Interviewer: The target is the transporter-associated domain-containing protein from Sphingobacterium sp. dk4302.

Its sequence, possibly a single domain: MYFDDVQIRQREDGSYVIDGSYQLDDFIELFKINLTEDDEDEIGNLTTVAGLVFLLLDHIPEEGEQVVYKNLEFEVLDMDGHRIDKLIVNVQNESSDETANID

The starting nanobody, with both chains numbered sequentially: QVQLQESGGGLVQAGGSLRLSCAASGRTDSISRFGWFRQAPGTEREFVAAIFWNTGTTYYADSVKGRFTISIDKAKNTVYLQMNSLKPEDTAVYYCAANVLIGRYRLKRYWGQGTQVTVSS

This is the structural model for those sequences.
């Protein structure tokens, strides 16, 4: 159930705290996000989860700003200057199978 | 815009039950997720429970799991918090929150005014 990585951890409320530098391809695979061809065209050049959130917000955020992408809600937890340091991720498709598939 | 109005707070004995309601008005078809939070004097506001509007996916703080249940009535644009087996440490002002889609991806969080829950021993 609990996932513990240097760059990602799950909190007691089921949300995840993720470093902004987490690799986007790894993130997509970890959360099994289904991308269309249009999605790949839009985000295929991005390398980090922070990069995705910057694209979705289209400005340098303040802490607490939130976006939705697919089945996920992101919240900016911590900024380091103009860089997103940490994010909170909430997943709306709760199931034991989905939770068990996150390693 | 979304306005949130909590109700159902009050005084209850330990072991008792209360049901909180939070009615949403305005652009309720854009709500992504409802949440309940609480704040006791001298503490930071803390997460209690959340529910995603579309899927009904729920999350709870460990301190309330098995005792509290969050639910929605989509016809009434209302979120509920059923609180059972209440303890004195549940005493707090309870706040409703809604994450509302305000653009293609962007969310804004709206808060209710809060409702007091007091659990006496």
């Amino acid at each position: 159930m609990y996932f513990d990585d240097v760059q990602i951890r799950q909190r007691e409320d089921g949300s995840y705290v993720i470093d902004g530098s987490y690799q986007l391809d790894d993130f997509i695979e970890l959360f099994k996000i289904n991308l269309t061809e249009d999605d790949e065209d839009e985000i295929g050049n991005l390398t980090t989860v922070a990069g995705l959130v910057f694209l979705l917000l289209d400005h340098i955020p303040e802490e607490g700003e939130q976006v939705v992408y697919k089945n996920l809600e992101f919240e900016v937890l911590d900024m380091d200057g103009h860089r997103i340091d940490k994010l909170i991720v909430n997943v709306q498709n709760e199931s034991s199978d989905e939770t068990a598939n996150i390693d | 815009q979304v306005q949130l109005q909590e109700s159902g707070g009050g005084l209850v004995q330990a072991g008792g039950s209360l049901r909180l309601s939070c009615a949403a008005s305005g652009r309720t078809d854009s709500i992504s997720r409802f949440g309940w939070f609480r704040q006791a004097p001298g503490t930071e506001r803390e997460f209690v429970a959340a529910i995603f509007w579309n899927t009904g996916t729920t999350y709870y703080a460990d301190s309330v799991k098995g005792r509290f249940t969050i639910s929605i009535d989509k016809a009434k644009n209302t979120v509920y918090l059923q609180m059972n087996s209440l303890k004195p440490e549940d005493t707090a002002v309870y706040y409703c929150a809604a994450n509302v889609l305000i653009g293609r991806y962007r969310l804004k969080r709206y808060w209710g005014q809060g409702t007091q829950v007091t659990v006496s021993s």

Designer: All structures and binding effects here are model predictions, untested by experiment.

Interviewer: The first trial puts F52K+T57A into the binder's CDR2. What happens?

Designer: Predicted affinity is far lower, so the start remains the working design. F52 lies against target E73, N90, V91 and Q92, while T57 hydrogen-bonds to the backbone of target E94. The variant has no reliable pose, plausibly because it gives up both a flat ring and a hydroxyl.

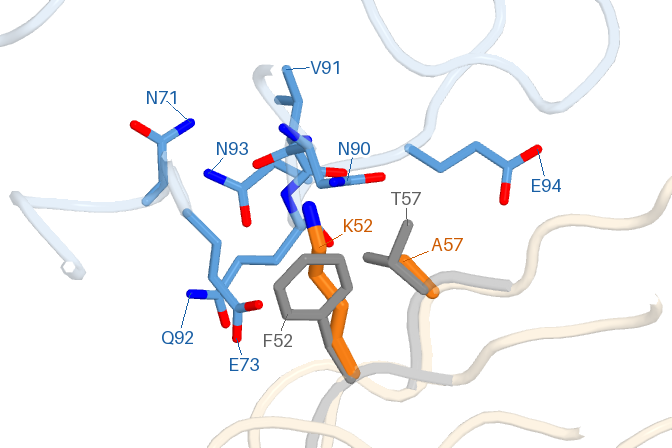
F52K+T57A overlaid on the earlier pose near target E73, Q92 and E94, with old side chains gray, new ones orange and target residues blue. Throughout, dashed lines are the polar contacts of just the one model drawn; the discussion ignores those that don't recur across predictions.

Interviewer: What about F52W+Y59N in the same loop?

Designer: This pair is predicted to bind more tightly and becomes the working design. W52 covers the same target residues with a larger ring, and binder T55 gains hydrogen bonds to target Q92. N59 only grazes target D13 and G14, losing the tyrosine's bond to the V91 backbone. The broader ring may help, but neither swap is isolated.

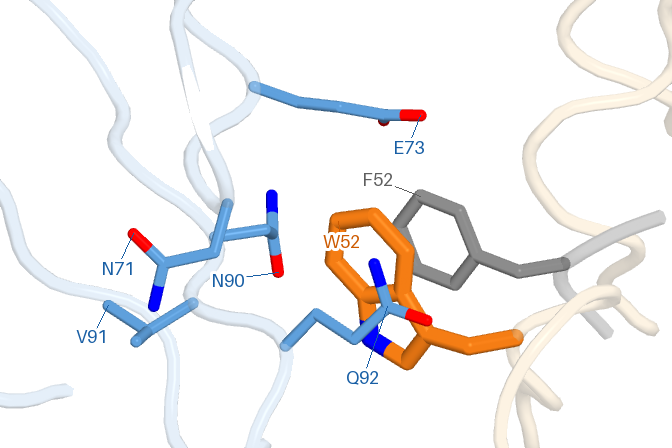
F52W beside target E73, N90, V91 and Q92.

Interviewer: And S32N+N54E, in CDR1 and CDR2?

Designer: Predicted affinity is higher, and both carry forward. Binder N32 hydrogen-bonds to target E73 as serine does, and E54 brushes target Q92 as asparagine does. The contacts don't explain the gain.

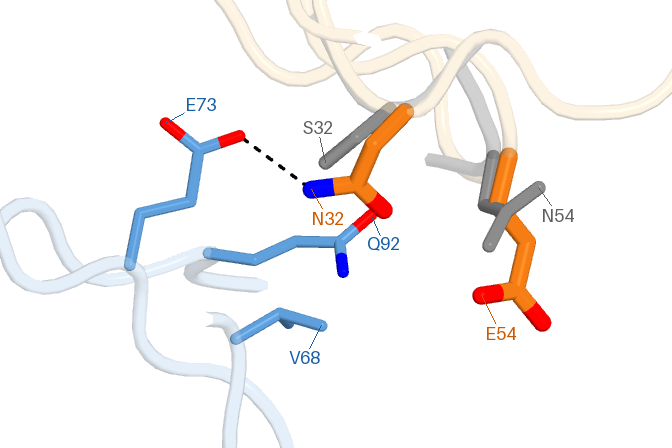
S32N+N54E with target V68, E73 and Q92.

Interviewer: How does Y105K+R109K in CDR3 fare?

Designer: It is predicted to bind much more weakly and is dropped. Binder Y105 rests against target L56 and Y69. Lysine keeps L56 and the backbone hydrogen bond to target V68 but loses Y69, suggesting that this greasy patch prefers a ring. Binder position 109 makes only glancing contact with either side chain.

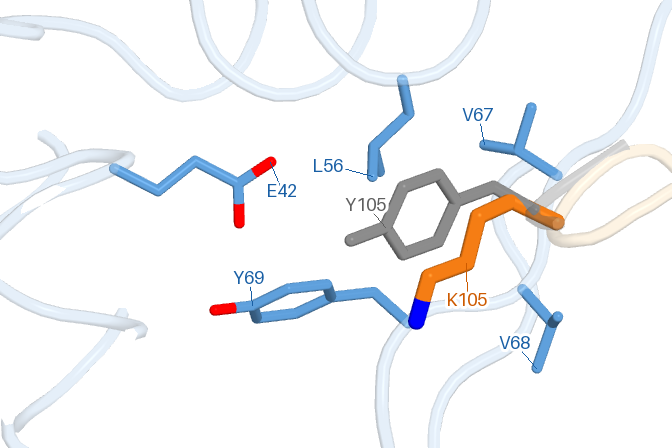
Y105K near target L56, V68 and Y69.

Interviewer: What does R33L+L107R do?

Designer: It leaves predicted affinity far lower, with no dependable pose, so the working design stays. In CDR1, R33 forms a salt bridge with target E73, which leucine cannot do. In CDR3, L107 nestles against target Q66, V67, V68 and E73, a partly nonpolar surface that may not suit a long, charged arginine. Either loss could be responsible.

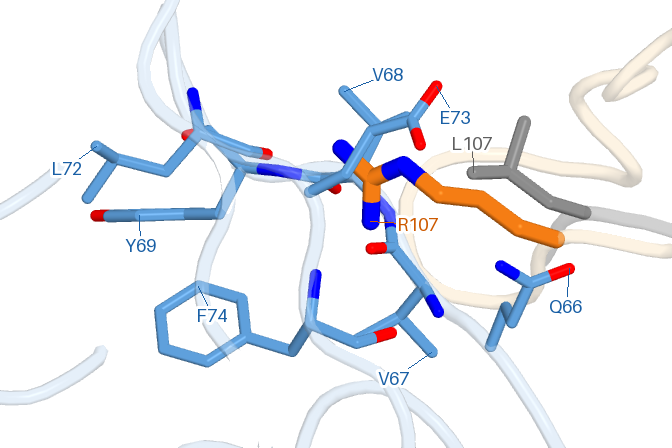
L107R overlaid on the earlier pose near target Q66, V67, V68 and E73.

Interviewer: How about T55D+Y105W?

Designer: Predicted affinity is higher, making this the working design. Binder W105 preserves the contacts with target L56 and Y69 and the backbone bond to V68, while offering more nonpolar surface. D55 keeps one of threonine's hydrogen bonds to target Q92, and binder E54 adds another. Binder W52 also reaches target L72, so the benefit could come from either loop.

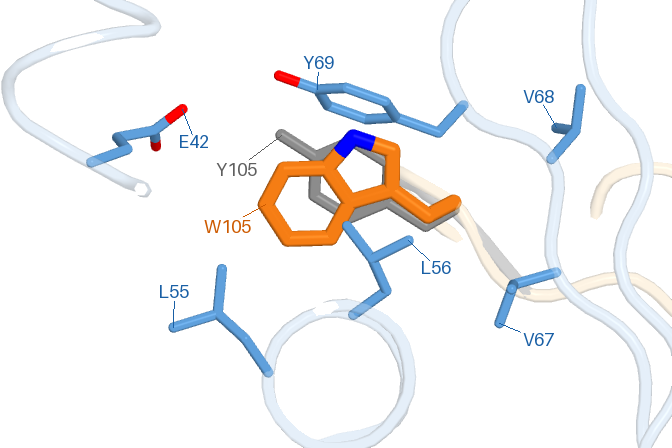
Y105W beside target L55, L56, V68 and Y69.

Interviewer: And W52M+R104K?

Designer: The variant is predicted to bind far more weakly and is set aside. Binder W52 spans target L72, E73 and N90 through Q92, and R104 makes a salt bridge with target E42. The new complex is too uncertain to read. Since lysine keeps the positive charge, I suspect the missing ring more, although arginine's shape could matter too.

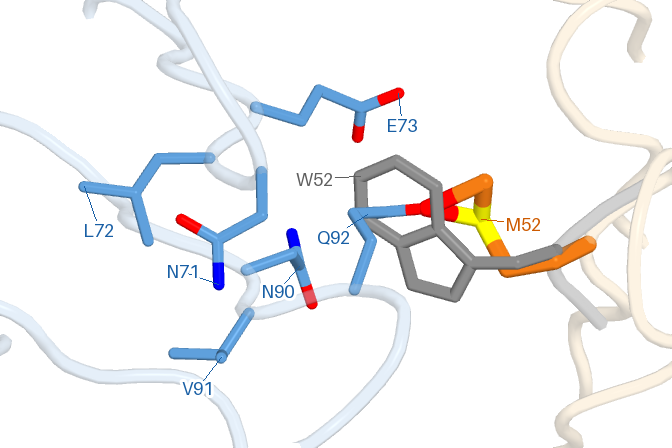
W52M near target L72, E73, N90, V91 and Q92.

Interviewer: What comes of D55E+N59D+L101W+R109L?

Designer: Predicted affinity is much lower, with no trustworthy placement, and none is kept. In the working design, binder N59 hydrogen-bonds to the backbone of target D13, where an aspartate might be repelled. The variant also removes R109's salt bridge to target E75, lengthens a partner of target Q92 and adds bulk near target V68. These effects can't be separated.

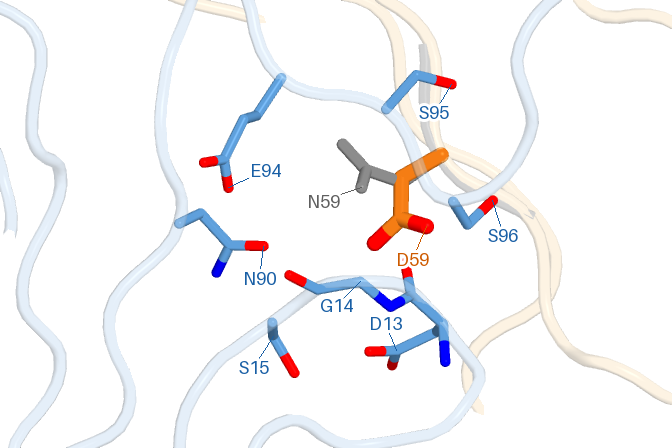
N59D overlaid on the earlier pose near target D13 and G14.

Interviewer: Where does S30D+R109E land?

Designer: Its predicted affinity is lower, so the working design is unchanged. Binder position 30 has no lasting target contact before or after. E109 trades the salt bridge with target E75 for a hydrogen bond to target Q66. Reversing a charge near an acidic residue is a plausible cost.

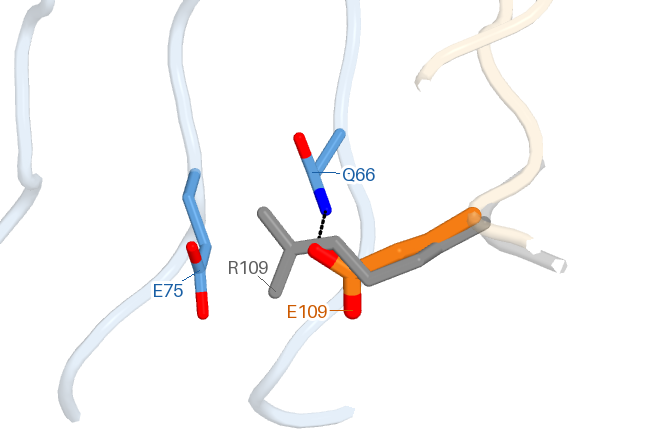
R109E with target Q66 and E75.

Interviewer: What about D29S+S30D+N32V+F34V, all in CDR1?

Designer: Together they are predicted to bind more tightly, and all join the working design. Binder positions 29, 30 and 34 make no persistent target contact. V32 gives up the hydrogen bond to target E73 and just skims V68, while binder R33 gains a hydrogen bond to target N90. The loop may sit better, but the contacts offer little explanation.

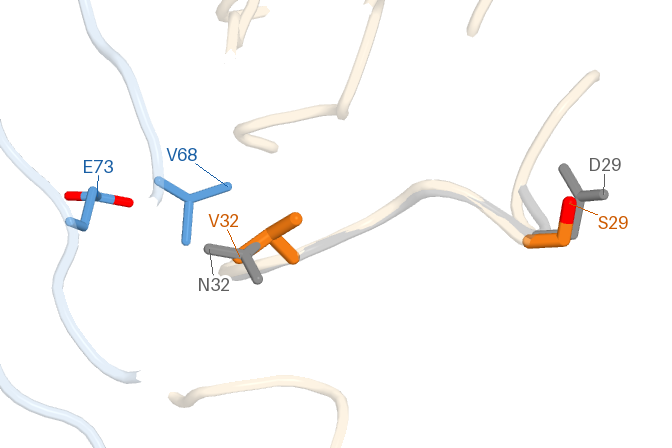
N32V and D29S, with target V68 and E73.

Interviewer: What happens with N59Y+W105Y, which restores both starting tyrosines?

Designer: Predicted affinity is lower, so N59 and W105 stay. Binder Y59 bonds to the backbone of target V91 instead of D13. Y105 gains a hydrogen bond to target E42 but loses the contact with target L55 that tryptophan now makes, and binder R33 loses its bond to target N90. Covering the leucines may be worth more than the added polar bond, though position 59 could also contribute.

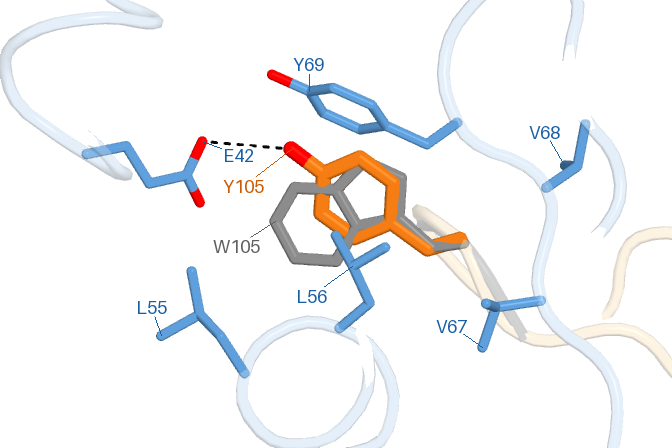
W105Y near target E42, L55, L56 and Y69.

Interviewer: And W52A+D55K+T57H+R106S?

Designer: That set is predicted to bind much more weakly and is discarded. No convincing pose emerges. Alanine removes the ring that now stretches from target V68 to Q92, probably leaving a gap. Binder D55 and T57, which both touch target Q92, change as well, as does R106, which leans on target L57.

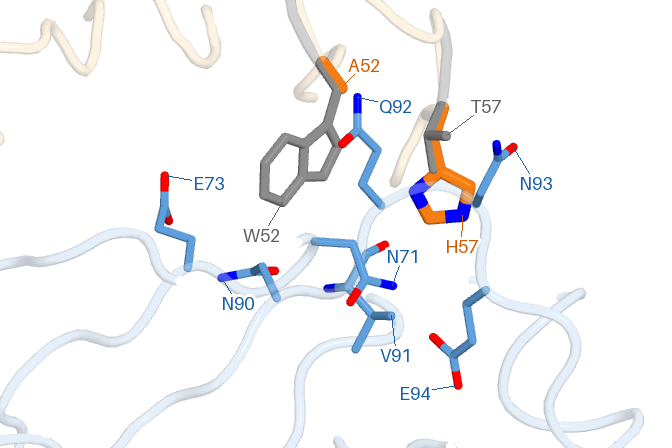
W52A and T57H overlaid on the earlier pose near target E73, Q92 and N93.

Interviewer: How does V32G+R106H+L107Q+R109F turn out?

Designer: Far lower in predicted affinity, with an unresolved binding mode, so the working design holds. Binder V32 and R109 have only slight contacts to lose, and R106 touches target L57. L107 has the most at stake, and polar glutamine may be a poor match for target V67 and V68.

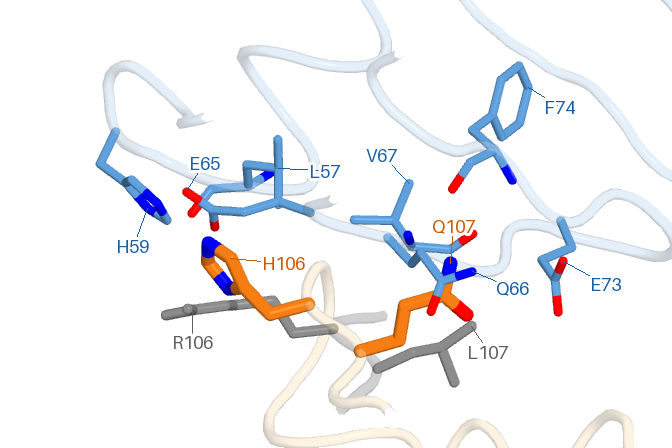
L107Q and R106H overlaid on the earlier pose near target L57, Q66 and V67.

Interviewer: What of T58S+L107N?

Designer: Predicted affinity is again much lower, without a credible pose, and the pair is dropped. Binder T58 has no regular target contact and serine is a mild change, which points toward position 107. Asparagine is close to leucine in size but polar, so I infer that the target's valines favor a nonpolar partner.

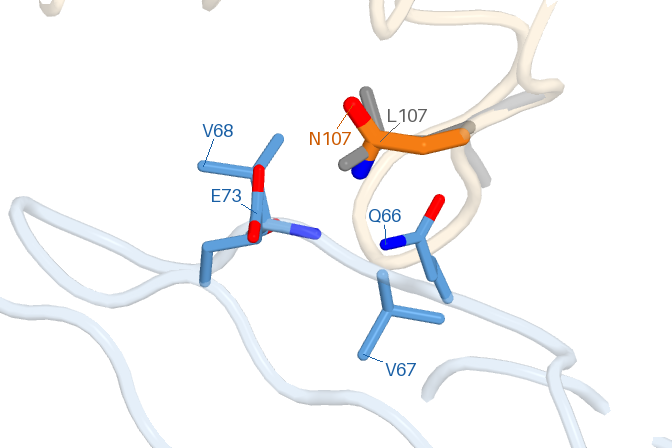
L107N overlaid on the earlier pose near target Q66, V67, V68 and E73.

Interviewer: And W105P+R109S?

Designer: This variant is predicted to bind far more weakly and isn't kept. Its placement is uncertain, but proline removes the large ring lying against target L55, L56 and Y69. It also lacks a backbone NH, which could disrupt the pairing with target V68. Binder R109 only brushes target Q66, making it the less likely cause.

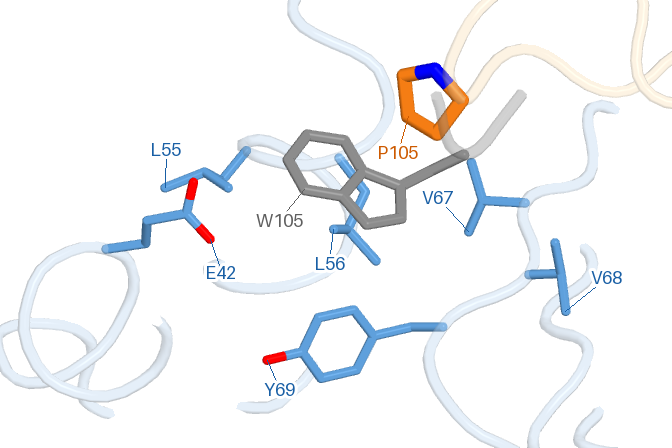
W105P overlaid on the earlier pose near target L55, L56, V68 and Y69.

Interviewer: What does W52R+L107Y give?

Designer: Much lower predicted affinity and no settled pose, so the working design stands. Arginine at binder position 52 could in principle pair with target E73, yet it replaces a broad ring. Tyrosine at 107 may be too bulky for leucine's place beside target V67 and V68. Either could explain the loss.

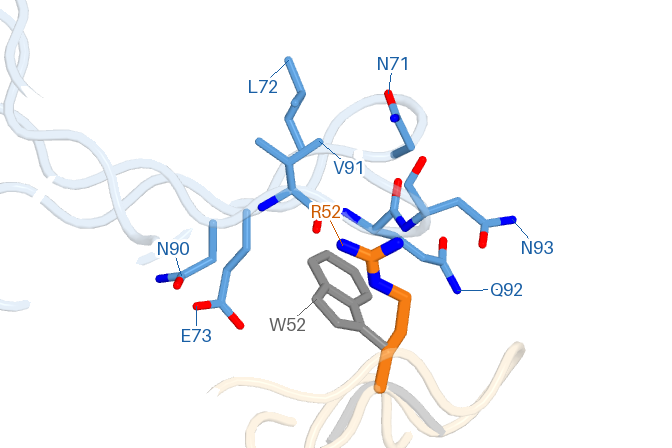
W52R overlaid on the earlier pose near target L72, E73, N90 and Q92.

Interviewer: Which design is best overall?

Designer: The one carrying D29S+S30D+S32V+F34V+F52W+N54E+T55D+Y59N+Y105W. Its predicted affinity is far higher than the start's, and its interface is modelled with confidence.

Its sequence: QVQLQESGGGLVQAGGSLRLSCAASGRTSDIVRVGWFRQAPGTEREFVAAIWWEDGTTNYADSVKGRFTISIDKAKNTVYLQMNSLKPEDTAVYYCAANVLIGRWRLKRYWGQGTQVTVSS

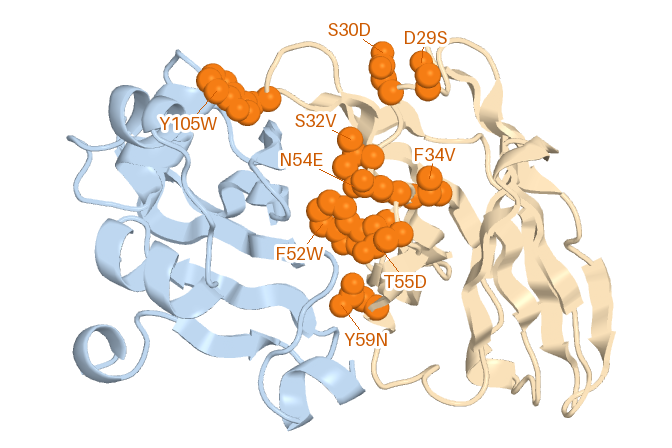
The final complex, with the target pale blue, the binder pale orange and side chains that differ from the start as orange spheres.

Interviewer: So what does this target want from a binder?

Designer: The predictions favor nonpolar anchors at binder positions 52, 105 and 107. W52 spreads across target V68, L72, E73 and N90 through Q92. W105 covers target L55, L56 and Y69, and L107 fits against target Q66 through V68. Those two CDR3 residues also make backbone hydrogen bonds to the target's strand.

Around them, the favored design pairs binder R33 with target E73 and binder R104 with target E42. Binder E54 and D55 hydrogen-bond to target Q92, while T57 and N59 bond to the backbone of target N93 and D13, respectively.

The predictions argue against losing the ring at 52 or 105, putting polar, charged or bulkier residues at 107, and perhaps placing an acid at 109. Every trial combines swaps, so each of these preferences is an inference.